The only aromatic side chain the target offers at this site is a phenylalanine, set among helices beside the exposed edge of a strand. The target is an HK97 gp10 family phage protein from an uncultured Caudovirales phage, and the binder is a 67-residue minibinder. Everything said here about structure and binding was computed; none of it was measured.

Target sequence: MANDITMNVNIKNTISSSLAKIQKKLDALPKEAFNEFVKETPIRSGNARRNTKLVGDEIRANYPYAKRLDEGYSQQSPDGMVKPTEAFLQKRMKQILRGK

Starting design: MRVRLNIKRQFAVEVRREVSNNPRIPRREIRTLIEKMKRIRRASRTGDPGAREAVRDLIRFLERLLR

That phenylalanine is Phe37. Beside it runs the target strand containing Glu58 to Ala61, and the first strand of the binder paired with it: Met1 and Val3 formed backbone hydrogen bonds with target Ala61 and Ile59, and Arg2 and Arg4 formed salt bridges with target Glu58. Binder Leu5 filled a pocket made by target Pro30, Ala33, Asp57 and Ile59. The first binder helix, through Ile7, Phe11 and Val15, then followed a greasy groove lined by target Leu26, Leu29, Met93 and Leu97. The second helix touched target Leu19.

The first design put glycine in place of Glu18, near the far end of the first binder helix. Following this mutation, the modelled complex showed impaired binding. Glu18 had formed a salt bridge with target Arg98, and Gly18 made no steady contact at all. The likely reason is simply that glycine has no side chain with which to replace the lost charge pair. The starting design remained the running best.

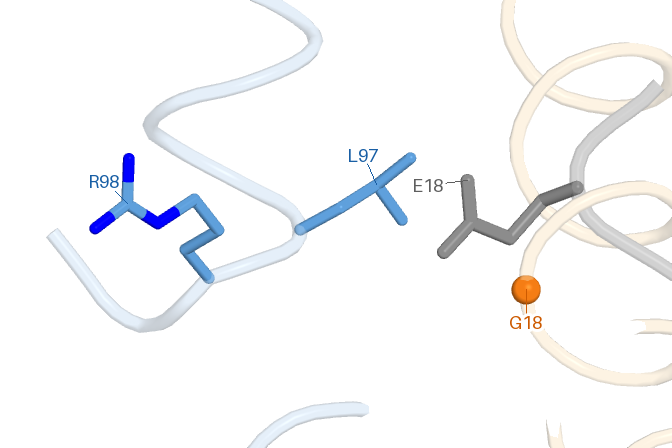
Glycine in place of binder Glu18, near target Leu97 and Arg98, with the old side chain in gray, the new residue in orange and the target's residues in blue. Throughout, dashed lines are the polar contacts of just the one model drawn; a bond that most other predictions lack is treated as absent in the text.

Next came aspartate in place of Glu14, one helical turn earlier. Per the model, this mutation probably lowered affinity for the target. The contacts do not explain why: Glu14 had lain against target Met93, and Asp14 kept that contact and added Leu97. The charge was the same and only the side chain was shorter. The mutation was dropped.

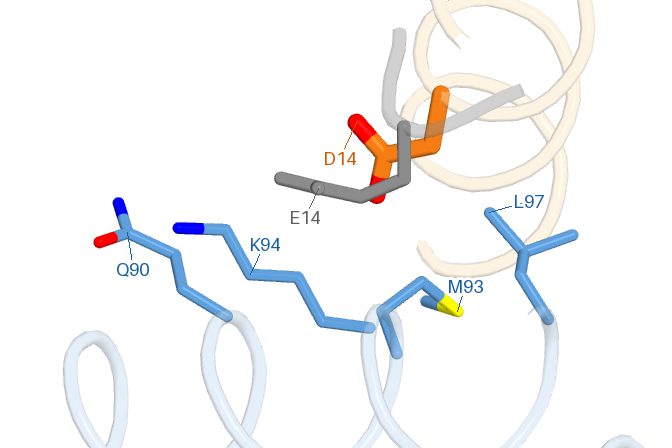
Aspartate in place of binder Glu14, near target Gln90, Met93, Lys94 and Leu97.

The third design returned to position 18 with phenylalanine in place of Glu18. The predicted effect on the binder's hold was a tighter one. The salt bridge with target Arg98 was lost here too, but Phe18 settled against target Ile15 and Leu97, and binder Glu29 also came into contact with Ile15. A large greasy side chain probably suits these greasy neighbors better than a charge does. This design became the running best.

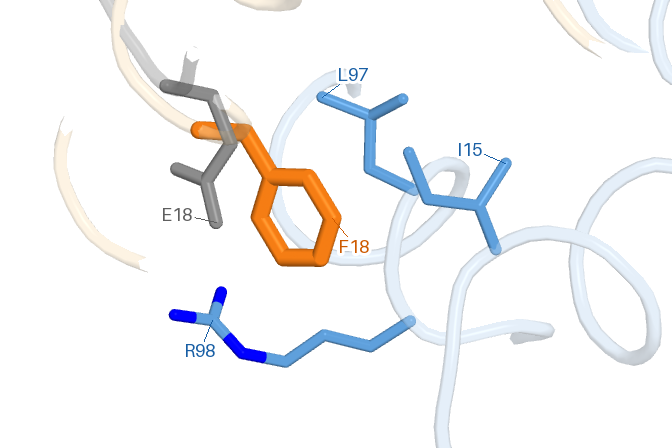
Phenylalanine in place of binder Glu18, near target Ile15, Leu97 and Arg98.

Alanine in place of Leu5 came next, in the loop between the strand and the first helix. Its computed consequence for complex formation was a large loss. Leu5 had filled the pocket of Pro30, Ala33, Asp57 and Ile59 and shared a backbone hydrogen bond with Asp57; with Ala5, the model could no longer place the binder reliably. Alanine is probably too small to fill that pocket. Leu5 stayed.

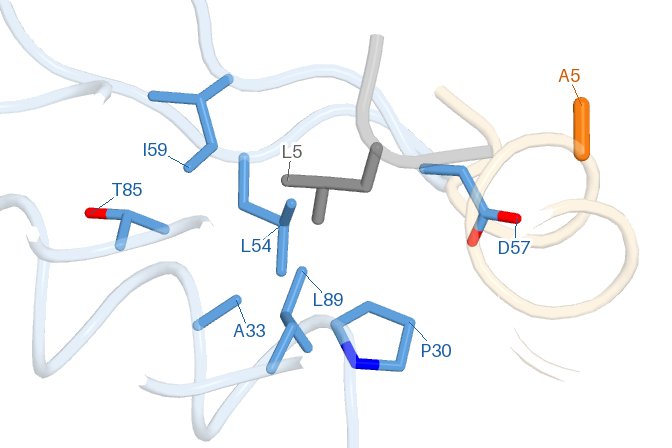
Alanine in place of binder Leu5, laid onto the earlier design's pose, near target Pro30, Ala33, Leu54, Asp57, Ile59, Thr85 and Leu89.

Two mutations then arrived together: phenylalanine in place of Met1 and arginine in place of Glu14. Following them, the predicted complex showed severely impaired binding. Phe1 kept its backbone pairing with target Ala61 but left Phe37 and leaned toward Lys67 and Val82 instead. Arg14 still touched Gln90 and Met93, though Glu14's hydrogen bond to Gln90 was gone. Farther away, Phe18 lost Leu97 and Leu33 lost Leu19. The pair cannot be untangled, and neither mutation was kept.

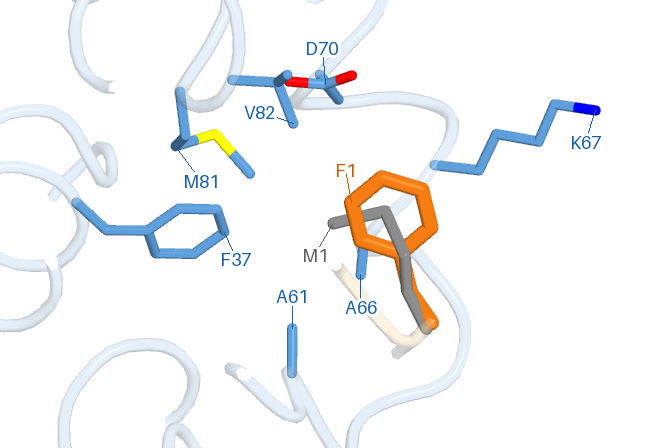
Phenylalanine in place of binder Met1, near target Phe37, Ala61, Ala66, Lys67, Asp70, Met81 and Val82.

The next design combined arginine in place of Val3, in the middle of the binder strand, with leucine in place of Ile25. Per the model, the two together probably lowered affinity a great deal. Val3 had paired with target Ile59 and rested on Val82. Arg3 paired with Ala61 instead and formed a salt bridge with Asp70, while Met1 moved on to Pro64, Ala66 and Lys67. Leu25 kept its predecessor's contact with Ile15. A charged side chain probably fits poorly beside Val82, although the two mutations were never separated. The running best did not change.

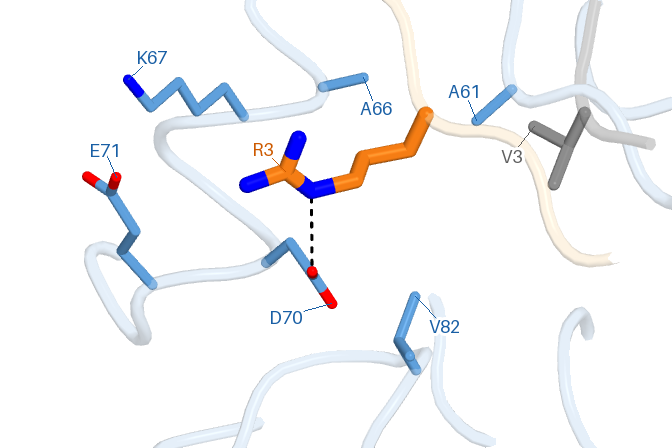
Arginine in place of binder Val3, with the old binder laid onto the new pose, near target Ala61, Ala66, Lys67, Asp70, Glu71 and Val82.

Glutamine in place of Ile40, on the second binder helix, followed. The predicted effect on the binder's hold was a much looser one. Ile40 had rested on target Leu26; Gln40 made only slight contact with Gln23 and Asp27, and binder Phe11 and Val15 both lost Leu97. Polar glutamine is probably a poor substitute for a greasy side chain beside leucine. Ile40 was retained.

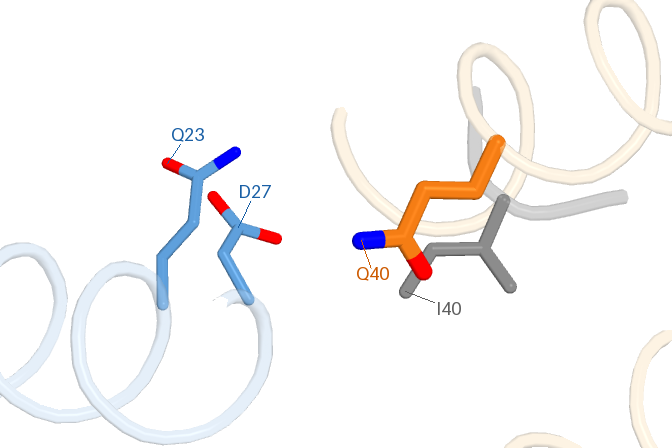
Glutamine in place of binder Ile40, with the old binder laid onto the new pose, near target Gln23 and Asp27.

Then came glutamate in place of Gln10, on the first helix. The computed consequence for complex formation was a large loss. Gln10 had sat against target Met93, and Glu10 hardly reached it. Ile7 also lost Met93, and Phe18 lost Leu97. Target Glu86 lies close by, so a second negative charge was probably unwelcome. The mutation was not kept.

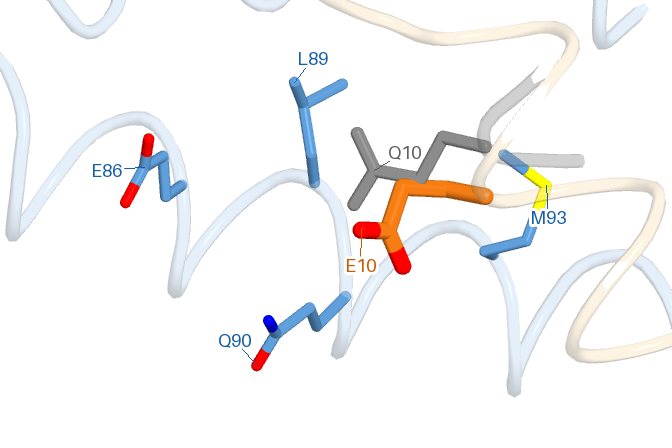
Glutamate in place of binder Gln10, near target Glu86, Leu89, Gln90 and Met93.

The next pair was serine in place of Arg2 and glutamine in place of Leu33. Following both, the predicted complex showed severely impaired binding, with neither new residue placed reliably. Arg2 had formed a salt bridge with target Glu58, and Leu33 had covered Leu19. Serine carries no charge to answer Glu58 and glutamine is polar, so either loss could plausibly matter. The design does not say which did, and the running best stood.

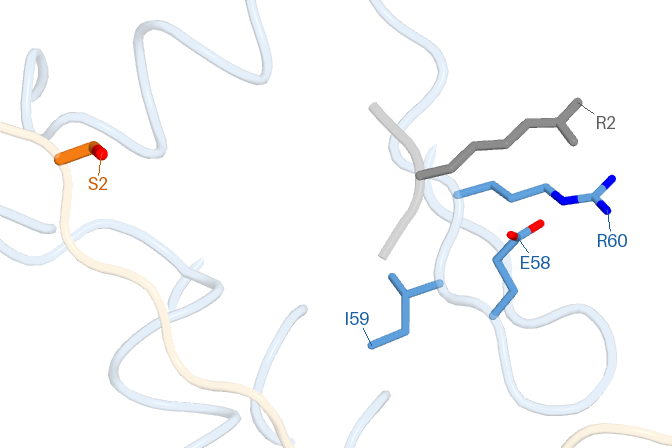
Serine in place of binder Arg2, laid onto the earlier design's pose, near target Glu58, Ile59 and Arg60.

Threonine in place of Ile7 was then joined with tyrosine in place of Phe11, both facing the groove. Per the model, the pair probably lowered affinity sharply. Thr7 gained hydrogen bonds to target Asp57 but gave up Leu29, Pro30 and Met93. Tyr11 kept only Leu26, losing Ile22, Met93 and Leu97, and the whole binder shifted. Adding polar groups to a greasy groove is the likely fault, with the blame undivided. Both original residues stayed.

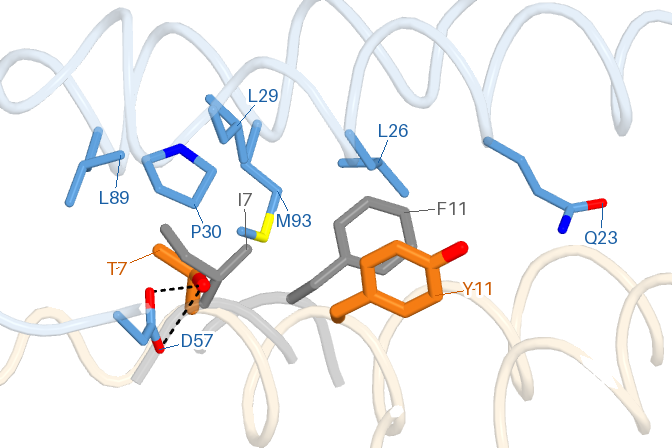
Threonine in place of binder Ile7 and tyrosine in place of Phe11, near target Gln23, Leu26, Leu29, Pro30, Asp57, Leu89 and Met93.

Position 10 came up again, now with arginine in place of Gln10, alongside isoleucine in place of Thr32 on the second helix. The predicted effect on the binder's hold was a tighter one. Arg10 kept Met93 and formed a salt bridge with target Glu86, whereas Ile32 touched Leu19 as lightly as Thr32 had. The opposite charge facing Glu86 is the likelier source of the gain, but the two were not tested apart. Both mutations were carried forward in a new running best.

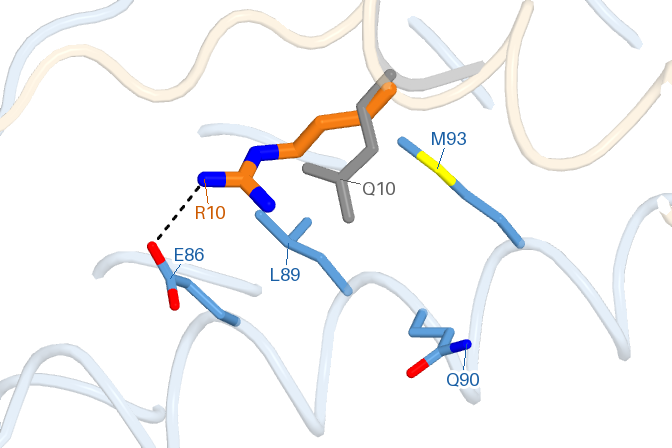
Arginine in place of binder Gln10, near target Glu86, Leu89, Gln90 and Met93.

Serine in place of Val3 was next, together with aspartate in place of Glu14. The computed consequence for complex formation was a large loss, and the model could not settle on where either new residue sat. Val3 had paired with Ile59 and covered Val82. Small, polar serine probably covers Val82 poorly, though Asp14 may have contributed. Neither was kept.

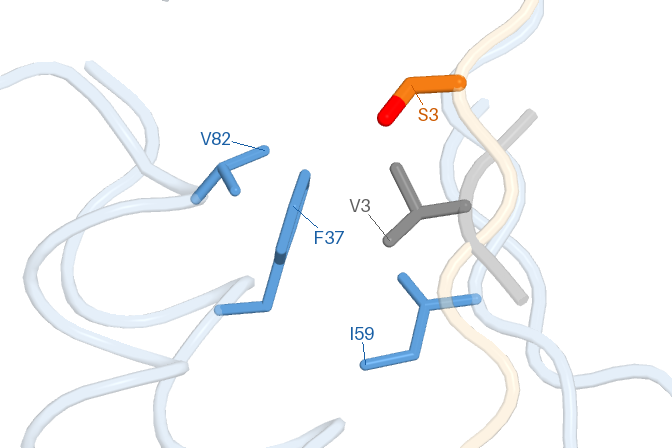
Serine in place of binder Val3, near target Phe37, Ile59 and Val82.

The following design carried serine in place of Arg17 and leucine in place of Phe18. After these mutations, the modelled complex showed impaired binding. Leu18 held on to target Leu97 but lost Ile15, and Ser17 gave up Arg17's slight contact with Gln90. Leucine is smaller than phenylalanine and probably covers less of this patch, but Ser17 may share the blame. Phe18 and Arg17 remained.

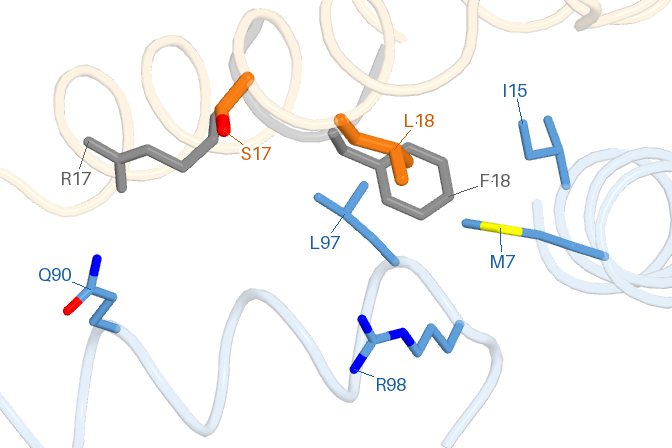
Leucine in place of binder Phe18 and serine in place of Arg17, near target Met7, Ile15, Gln90, Leu97 and Arg98.

Aspartate in place of Glu14 then reappeared, this time with methionine in place of Ile40. Per the model, the combination probably lowered affinity greatly. Asp14 again touched Met93 and Leu97, while Met40 lost Leu26 and only grazed Leu19 and Gln23. Methionine is greasy too, so polarity cannot be the whole story at position 40, and the pair leaves the cause open. The running best was unchanged.

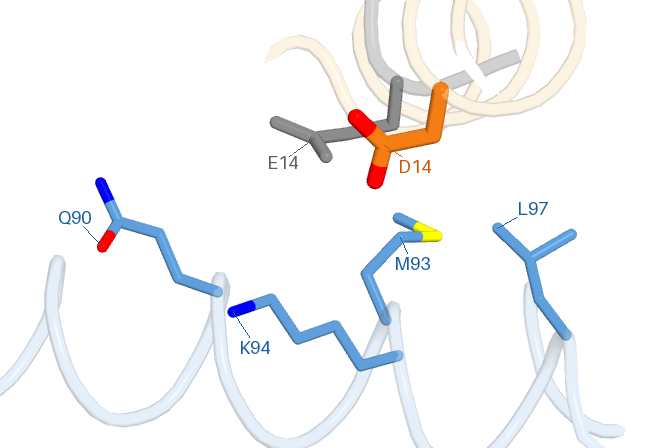
Aspartate in place of binder Glu14, near target Gln90, Met93, Lys94 and Leu97.

On the second helix, lysine in place of Arg28 was paired with phenylalanine in place of Leu33. The predicted effect on the binder's hold was a much looser one. Phe33 turned from target Leu19 to Ile15, and Glu29 lost its contacts with Ile15 and Ser16. Lys28 dropped only a faint contact with Lys12. The larger aromatic ring probably does not fit where leucine did, but this rests on a joint result. Both mutations were set aside.

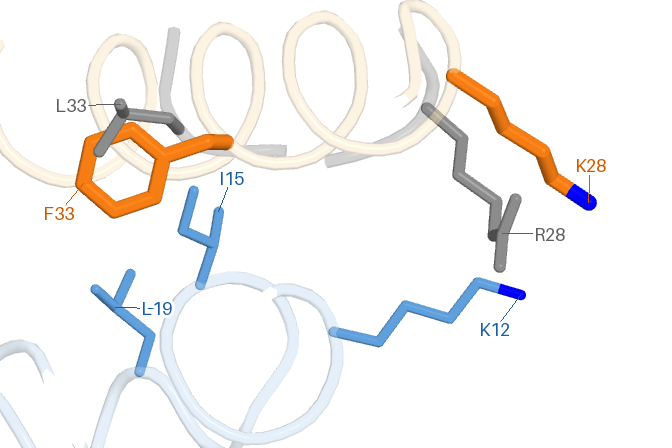
Phenylalanine in place of binder Leu33 and lysine in place of Arg28, near target Lys12, Ile15 and Leu19.

Arginine in place of Glu29 reversed a charge on the same helix. Its computed consequence for complex formation was no real difference. Glu29 had made hydrogen bonds to Ser16 and touched Ile15; Arg29 instead made one to the backbone of target Leu97. Leu33 lost Leu19, while Glu35 gained it and Lys36 reached Gln23. Losses and gains probably offset each other. With no improvement, Glu29 stayed.

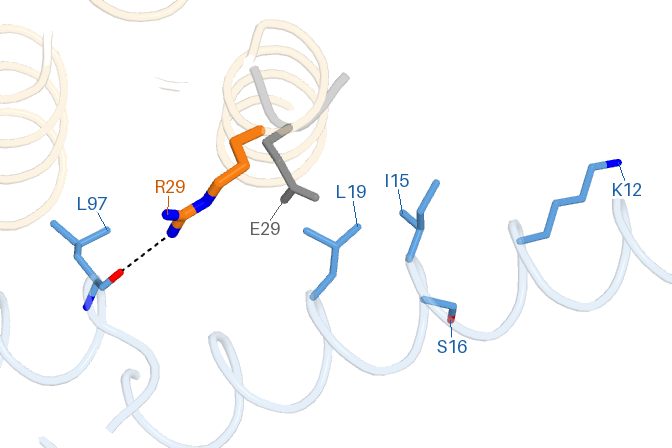
Arginine in place of binder Glu29, near target Lys12, Ile15, Ser16, Leu19 and Leu97.

Next, leucine in place of Lys36 was combined with alanine in place of Leu58 on the third helix. Following the two, the predicted complex showed improved binding. Lys36 had lain against target Leu19, and Leu36 lay against Ile22 instead. Position 58 made no steady contact either way. A greasy side chain probably suits Ile22 better than a charged one, though Ala58 could have helped indirectly. Both mutations entered the running best.

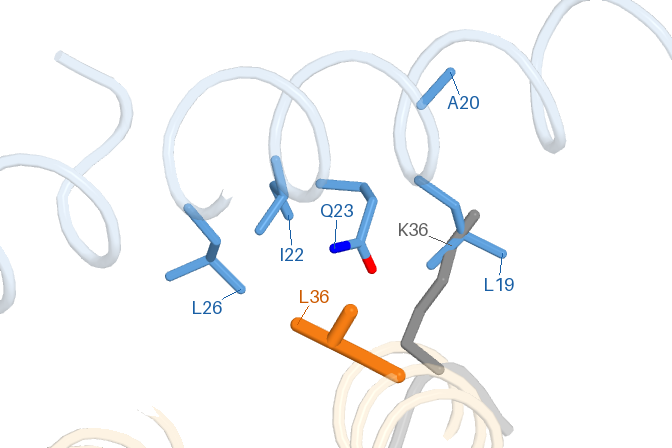
Leucine in place of binder Lys36, near target Leu19, Ala20, Ile22, Gln23 and Leu26.

Finally, tyrosine took the place of Ile32. Per the model, this mutation probably did not alter affinity for the target. Tyr32 reached Ile15, Ser18 and Ile22 as well as Leu19, yet Ile7 lost its backbone hydrogen bond to Asp57. The wider contact may have been offset by that loss. Ile32 was kept.

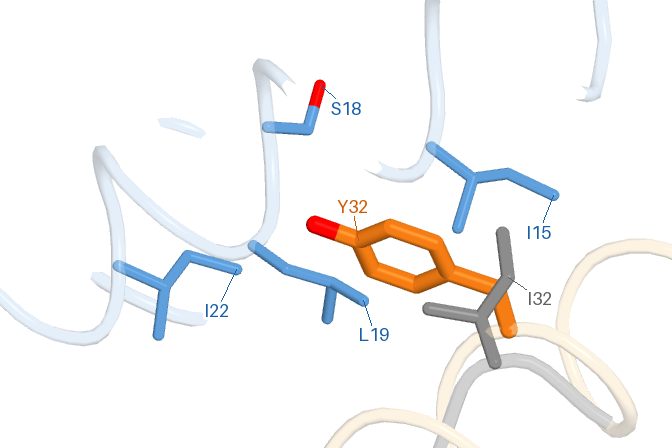
Tyrosine in place of binder Ile32, near target Ile15, Ser18, Leu19 and Ile22.

The overall best was therefore the design with Arg10, Phe18, Ile32, Leu36 and Ala58, predicted to bind far better than the starting one.

Final design: MRVRLNIKRRFAVEVRRFVSNNPRIPRREIRILIELMKRIRRASRTGDPGAREAVRDAIRFLERLLR

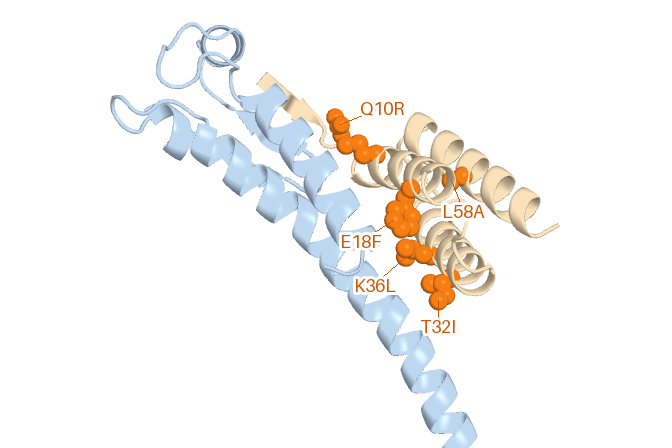
The whole final complex, with the target in pale blue, the binder in pale orange and the side chains that differ from the start as orange spheres.

Taken together, the predictions favor a binder that pairs its first strand with the target's edge strand and lays greasy side chains along the helical groove. Leu5 has the clearest support: its pocket needs a bulky greasy side chain, and alanine alone was very costly. Valine looks best at position 3, where arginine and serine both failed, each with a companion mutation. Met1 beside Phe37 and Arg2 facing Glu58 also look worth keeping, on similarly shared evidence.

On the first helix, the predictions favor greasy Ile7 and Phe11, though these were only tested together. Position 10 should avoid a negative charge near Glu86 and probably wants a positive one. Position 14 favors glutamate over the shorter aspartate, for reasons the contacts leave unclear. Position 18 favors a large aromatic over glutamate or glycine, and probably over leucine. On the second helix, Ile40 should not become glutamine, and methionine looks doubtful; Leu33 seems best left alone, and leucine at 36 looks helpful. Positions 29 and 32 appear more tolerant. The main things to avoid are polar or undersized side chains where the target is greasy, and a charge that matches its neighbor's.